# Minibinder edits against an RNA processing factor from Rhynchospora pubera

Target sequence: MSVKAAKPFSGRLQSLVKKRCHAEKLQLEEDISCFHCVLDDHPPSIIAINAHLASIAKSKHPLRYPTVLALFNRFKLTSARDRTRVSPTIHTFGLALYCCCRMHRTDLGFCVLGQSLRHGCGANTIIFNSLIKGLCTANNIRDAANLLAKMPLMGCAPNLITYTTLIDCLQYARARPVSSDGKRTELL

Starting binder: MAEKILKVMRKMRKSETDGERKRILQKIIEYLERNPEDAKLIRRMLLALVKSEEERRIIREEE

All structures and effects were computed, not measured experimentally.

## 1. Y31F + L49V

Binder Y31 (helix 2) packed against target I167, L170 and Q171, and L49 (helix 3) against target Y163. Predicted affinity decreased sharply. Both replacements kept the same partners, so the contacts did not explain the loss.

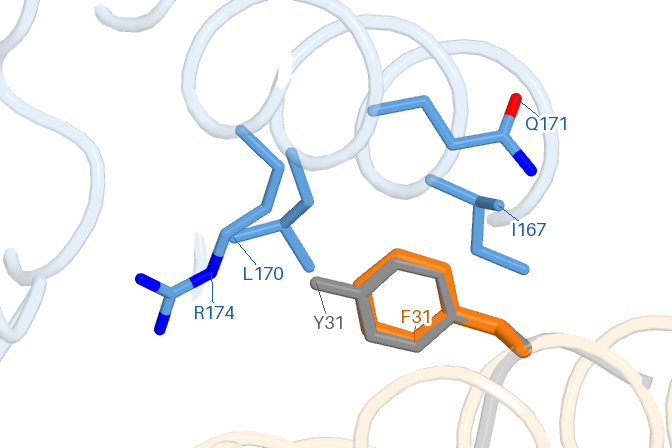
Y31F beside target I167, L170, Q171 and R174, with the old side chain gray, the new one orange and target residues blue. These views use one predicted model apiece and draw its polar contacts as dashes; the text counts only contacts that most of the models share.

## 2. I24L + E37D + L49F

I24 (helix 2) touched target N159, L160 and Y163, loop residue E37 formed a salt bridge with target R174, and L49 met Y163. The mutant was predicted to be deleterious. L24 retained only Y163, and the shorter D37 lost the bridge. F49 still packed against Y163, whose hydrogen bonding shifted from the binder backbone at 45 to that at 48 and 49. Reduced packing at 24 may have contributed.

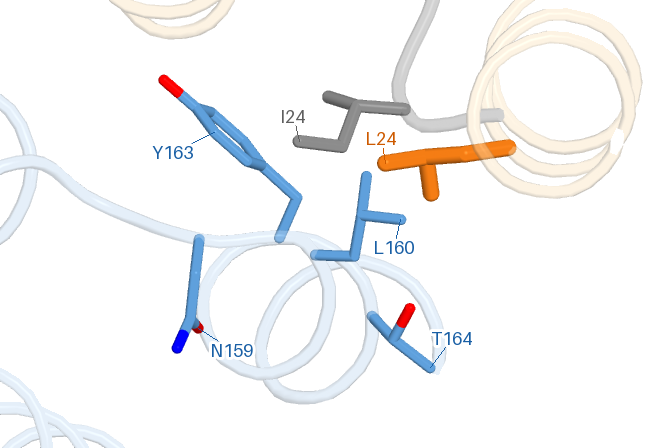
I24L with target N159, L160, Y163 and T164.

## 3. E37S + D38H + R44M

E37 and its loop neighbor D38 both paired with target R174, while R44 (helix 3) hydrogen-bonded to target N146 and touched A149. Predicted affinity fell. Neither S37 nor H38 held a contact, and M44 lay against target A145 and N146 without the hydrogen bond. Losing these polar interactions together was a plausible cause.

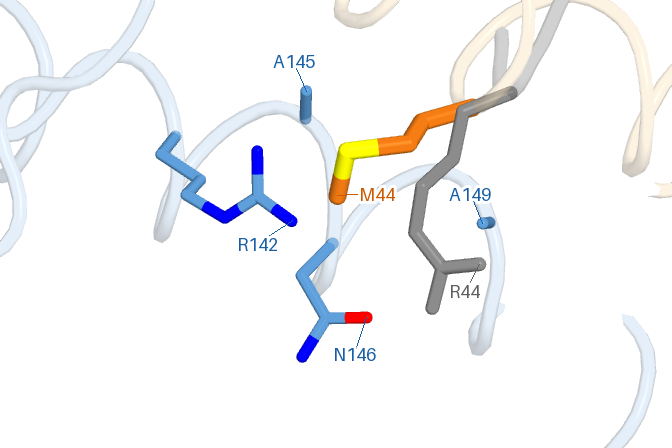
R44M with target R142, A145, N146 and A149.

## 4. K27L + L49H + I59V

K27 (helix 2) grazed target T164 and I167, L49 rested on target Y163, and I59 (helix 4) had no stable contact. The combination was predicted to be beneficial and became the best design so far. L27 packed against Y163, T164 and I167. H49 traded packing for a hydrogen bond from its backbone to Y163, V59 made no lasting contact, and helix 3 lost some other packing. Leucine probably suited the largely nonpolar patch better than charged lysine, although no edit was tested alone.

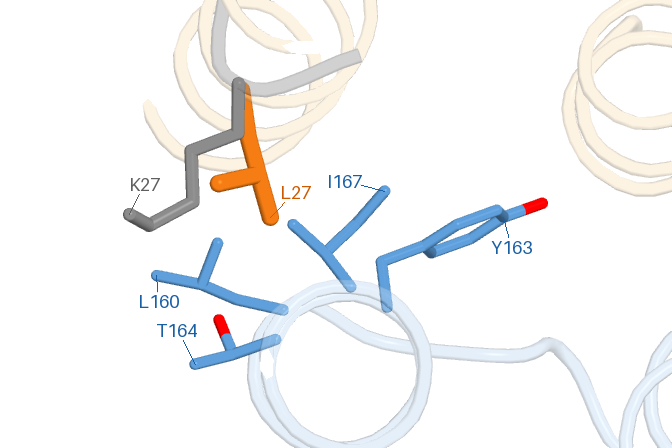
K27L with target L160, Y163, T164 and I167.

## 5. M9L + R44K

M9 (helix 1) had no persistent target contact, and R44 hydrogen-bonded to target N146. Relative to mutant 4, the pair was predicted to be strongly deleterious. K44 kept the bond and added packing on N146, while L9 remained uninvolved. The contacts offered no explanation, though an effect of M9L on the binder's fold was possible.

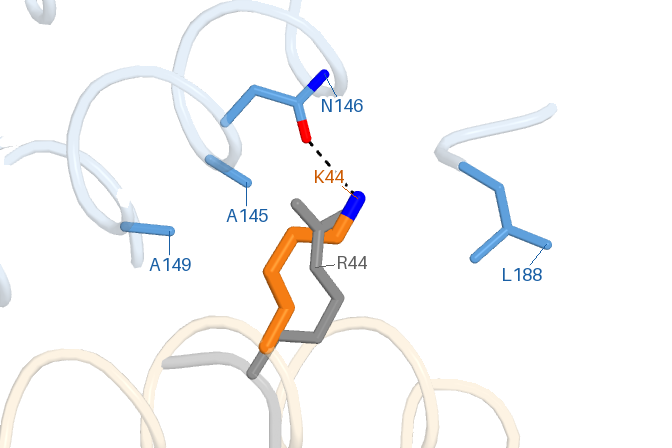
R44K with target A145, N146, A149 and L188.

## 6. I24M + Y31L + R44Q

I24 lay against target N159, L160 and Y163, Y31 covered I167, L170 and Q171, and R44 bonded to N146. A large decrease in affinity was predicted. No reliable binding mode emerged, perhaps because side-chain shape, an aromatic ring and a charge were altered at once.

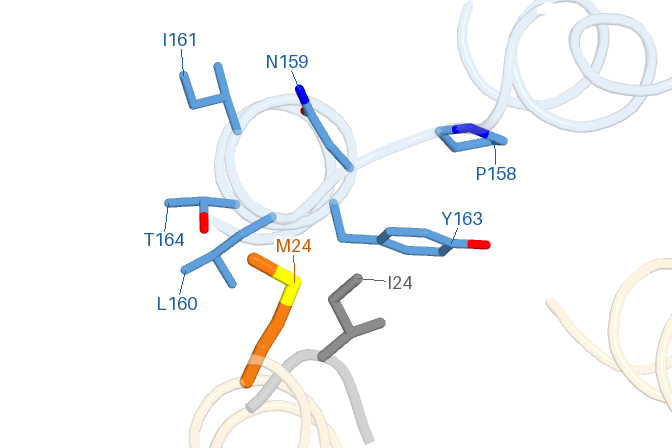
I24M overlaid on the earlier design's pose, with target P158, N159, L160, I161, Y163 and T164.

## 7. E20I + I28W + E37Q

E20 (helix 2) packed against target L160 and hydrogen-bonded to its backbone, I28 (helix 2) touched target Y163, and E37 paired with R174. Predicted affinity dropped steeply. The binder could not be placed with confidence. Isoleucine cannot make a side-chain hydrogen bond, and tryptophan may have been too bulky at 28.

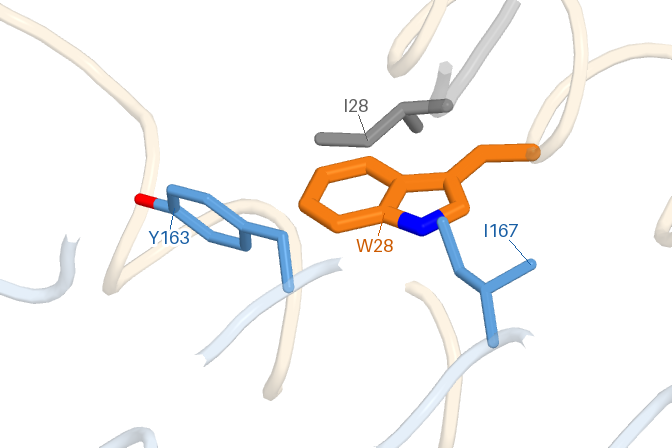
I28W with target Y163 and I167.

## 8. I24R + E37D

I24 contacted target N159, L160 and Y163, and E37 bridged to R174. These edits were predicted to be highly deleterious. The model found no dependable pose. Because mutant 2 had kept one with E37D, the likelier cause was a long, charged arginine in a mostly hydrophobic site.

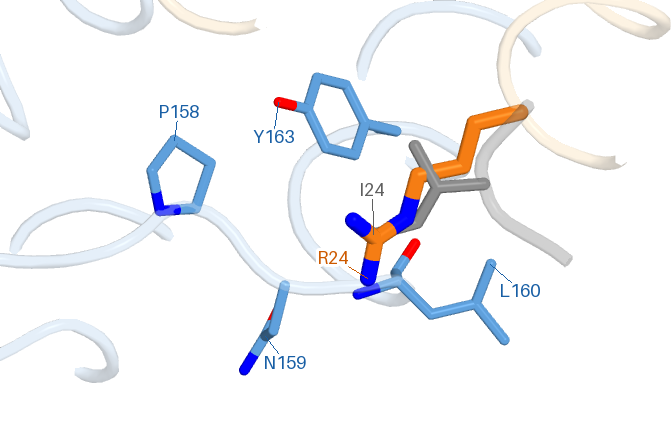
I24R with target P158, N159, L160 and Y163.

## 9. E37V + A48G

E37 formed its salt bridge with target R174, and A48 (helix 3) touched target L148 and P152. Predicted affinity increased, and this mutant replaced mutant 4 as the best design so far. V37 packed against target E186, while G48 only brushed the surface. Binder L41 gained contacts with target I141 and A145, and R44 with A145. Removing a methyl group may have let helix 3 settle closer, but the two edits were not separated. The bridge from 37 was dispensable here, with D38 still engaging R174.

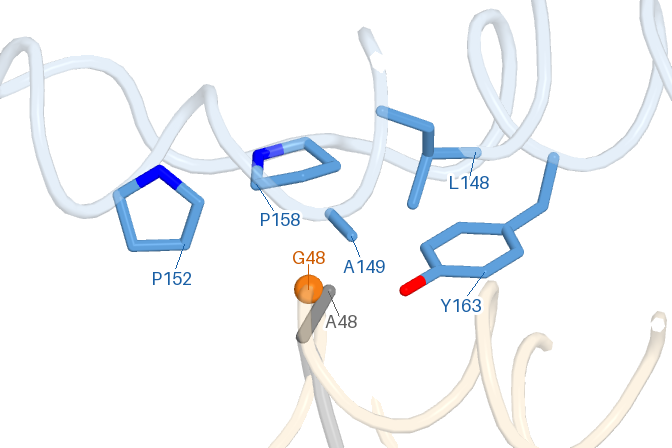
A48G with target L148, A149, P152, P158 and Y163.

## 10. I24L + N35D + K40L

I24 sat against target N159, L160 and Y163. Loop residue N35 lightly touched target R174, and K40 (helix 3) grazed E186 and L188. Compared with mutant 9, predicted affinity was far lower. The binder adopted another pose, with L24 against target I141, A145, L166 and L170, and neither D35 nor L40 in stable contact. I24L had caused no such move in mutant 2, so it was probably not solely responsible.

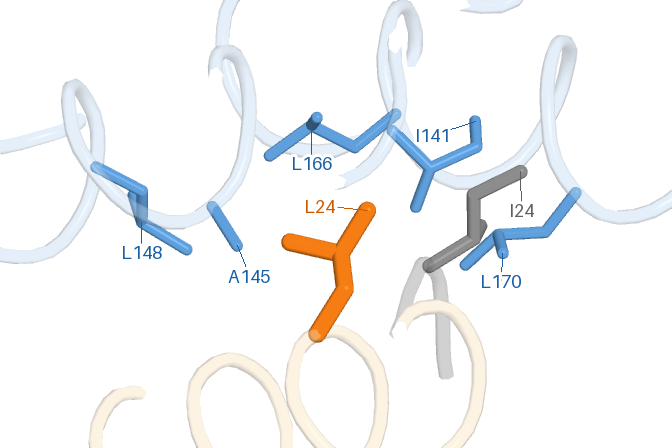
I24L with target I141, A145, L148, L166 and L170, the old binder being overlaid on the new pose.

## 11. N35D + M45L + G48W

N35 skimmed target R174. M45 (helix 3) packed against target Y163, L166 and I167 and hydrogen-bonded to Y163 through its backbone, while G48 lay near L148, A149, P152, P158 and Y163. The predicted effect was severely deleterious. Placement of the binder became uncertain, possibly because tryptophan left helix 3 no room to approach.

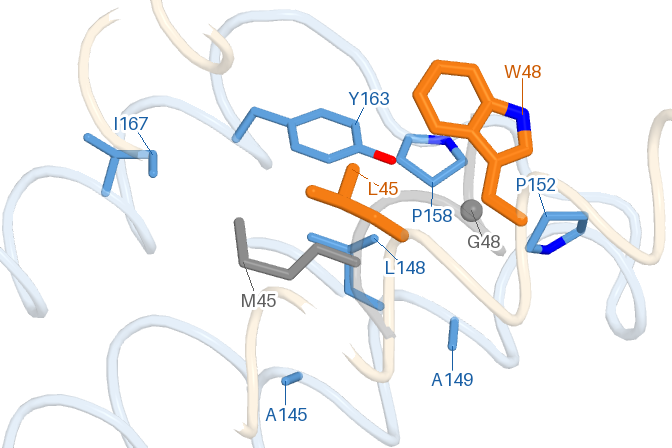
M45L and G48W overlaid on the earlier design's pose, with target A145, L148, A149, P152, P158, Y163 and I167.

## 12. M45L + G48A + H49L

M45 contacted target Y163, L166 and I167, G48 brushed the surface around P152, and the H49 backbone bonded to Y163. Predicted affinity decreased greatly. No credible pose remained. A48 and L49 had both been accommodated in the starting binder, which pointed to M45L: branched leucine may fit poorly where flexible methionine lay.

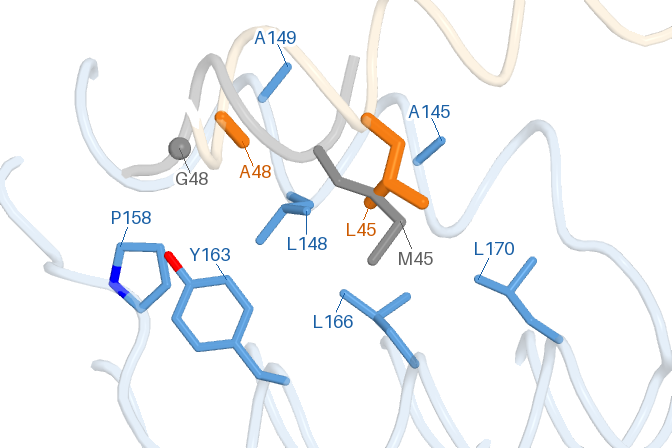
M45L and G48A with target A145, L148, A149, P158, Y163, L166 and L170.

## 13. E20L + I24D + K40Y

E20 bonded to the target L160 backbone, I24 packed against N159, L160 and Y163, and K40 made slight contact with E186 and L188. The mutant was predicted to be strongly deleterious. Its binding mode was unresolved. Removing a hydrogen-bond acceptor at 20 and burying a carboxylate at 24 could each have been costly.

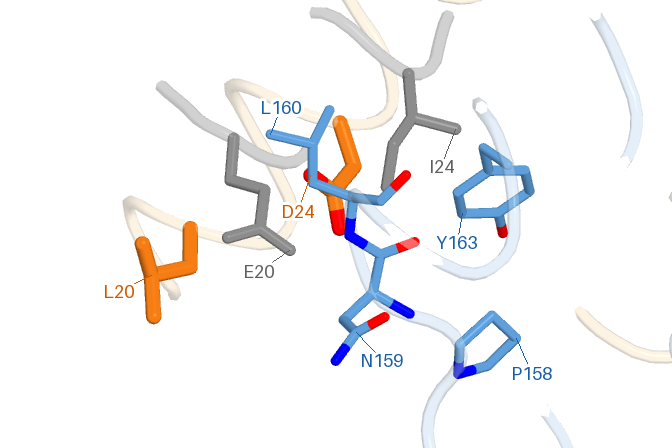
I24D and E20L with target P158, N159, L160 and Y163.

## 14. N35T + D38S

N35 grazed target R174, whereas D38 formed a salt bridge with it and hydrogen-bonded to the target L187 backbone. A steep fall in affinity was predicted. The binder lacked a trustworthy pose. With valine at 37, D38S removed the remaining acidic partner of R174, the more likely source of the loss.

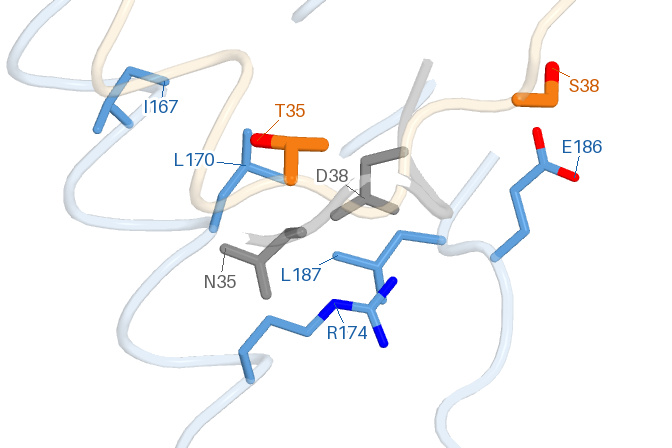
D38S and N35T overlaid on the earlier design's pose, with target I167, L170, R174, E186 and L187.

## 15. R23D + R34Y

In helix 2, R23 rested on target L160 and R34 brushed Q171. The edits were predicted to be about neutral and were not carried forward. D23 kept only a faint L160 contact, Y34 had none that persisted, and binder K40 gained packing on target L188. Tolerance of such different side chains suggested that both positions were peripheral.

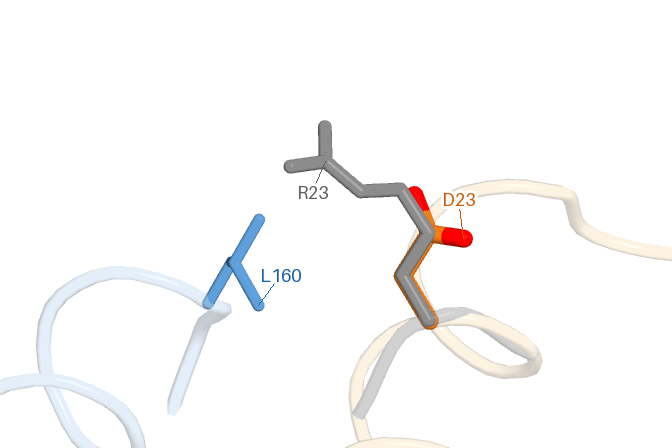
R23D with target L160.

## 16. N35W + M45I + H49P

N35 lay near target R174, M45 packed against Y163, L166 and I167, and the backbones of M45 and H49 bonded to Y163. Predicted affinity declined drastically. The complex could not be modelled reliably. Proline may have distorted helix 3, and branched isoleucine may have fitted poorly at 45.

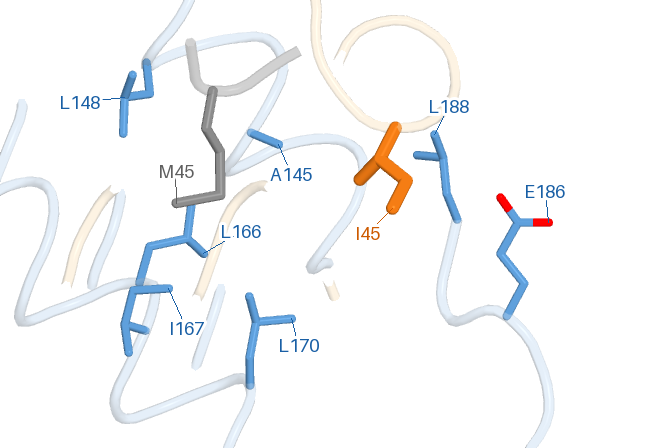
M45I overlaid on the earlier design's pose, with target A145, L148, L166, I167, L170, E186 and L188.

## 17. E20D + R56L

E20 touched target L160 and bonded to its backbone, and R56 (helix 4) grazed target P152. The pair was predicted to be very deleterious. The binder shifted to another pose, where D20 contacted target I141 and formed a salt bridge with R142, and L56 brushed L188. Aspartate may have been too short to preserve the original hydrogen bond.

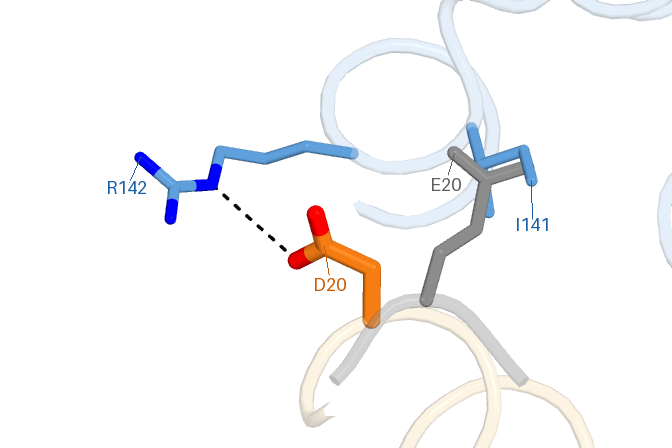
E20D with target I141 and R142, the old binder being overlaid on the new pose.

## Final design and target preferences

The best design overall was mutant 9, carrying K27L + E37V + A48G + L49H + I59V. Its interface was modelled with confidence, and its predicted affinity was far above that of the starting binder.

Final sequence: MAEKILKVMRKMRKSETDGERKRILQLIIEYLERNPVDAKLIRRMLLGHVKSEEERRIVREEE

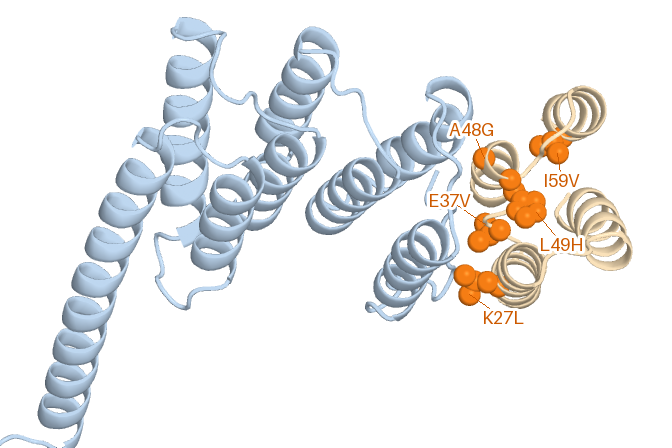
The final complex, with the target pale blue, the binder pale orange and side chains differing from the start as orange spheres.

The predictions favored hydrophobic packing across target L160, Y163, I167 and L170 by binder I24, L27, I28, Y31, L41 and M45. Polar contacts bordered this core: binder E20 with the target L160 backbone, D38 with target R174 and L187, R44 with target N146, and the binder backbone at 45 and 49 with target Y163. Glycine at 48 and valine at 37 were favored together, while 23 and 34 appeared permissive.

Since edits always came in groups, preferences at single positions remained inferences. The predictions argued against charge at 24, bulk at 28 or 48, branching at 45, proline at 49, shortening or neutralizing E20, and removing the D38 carboxylate. Even conservative replacements at 24, 31 and 44 appeared only in mutants with lower predicted affinity.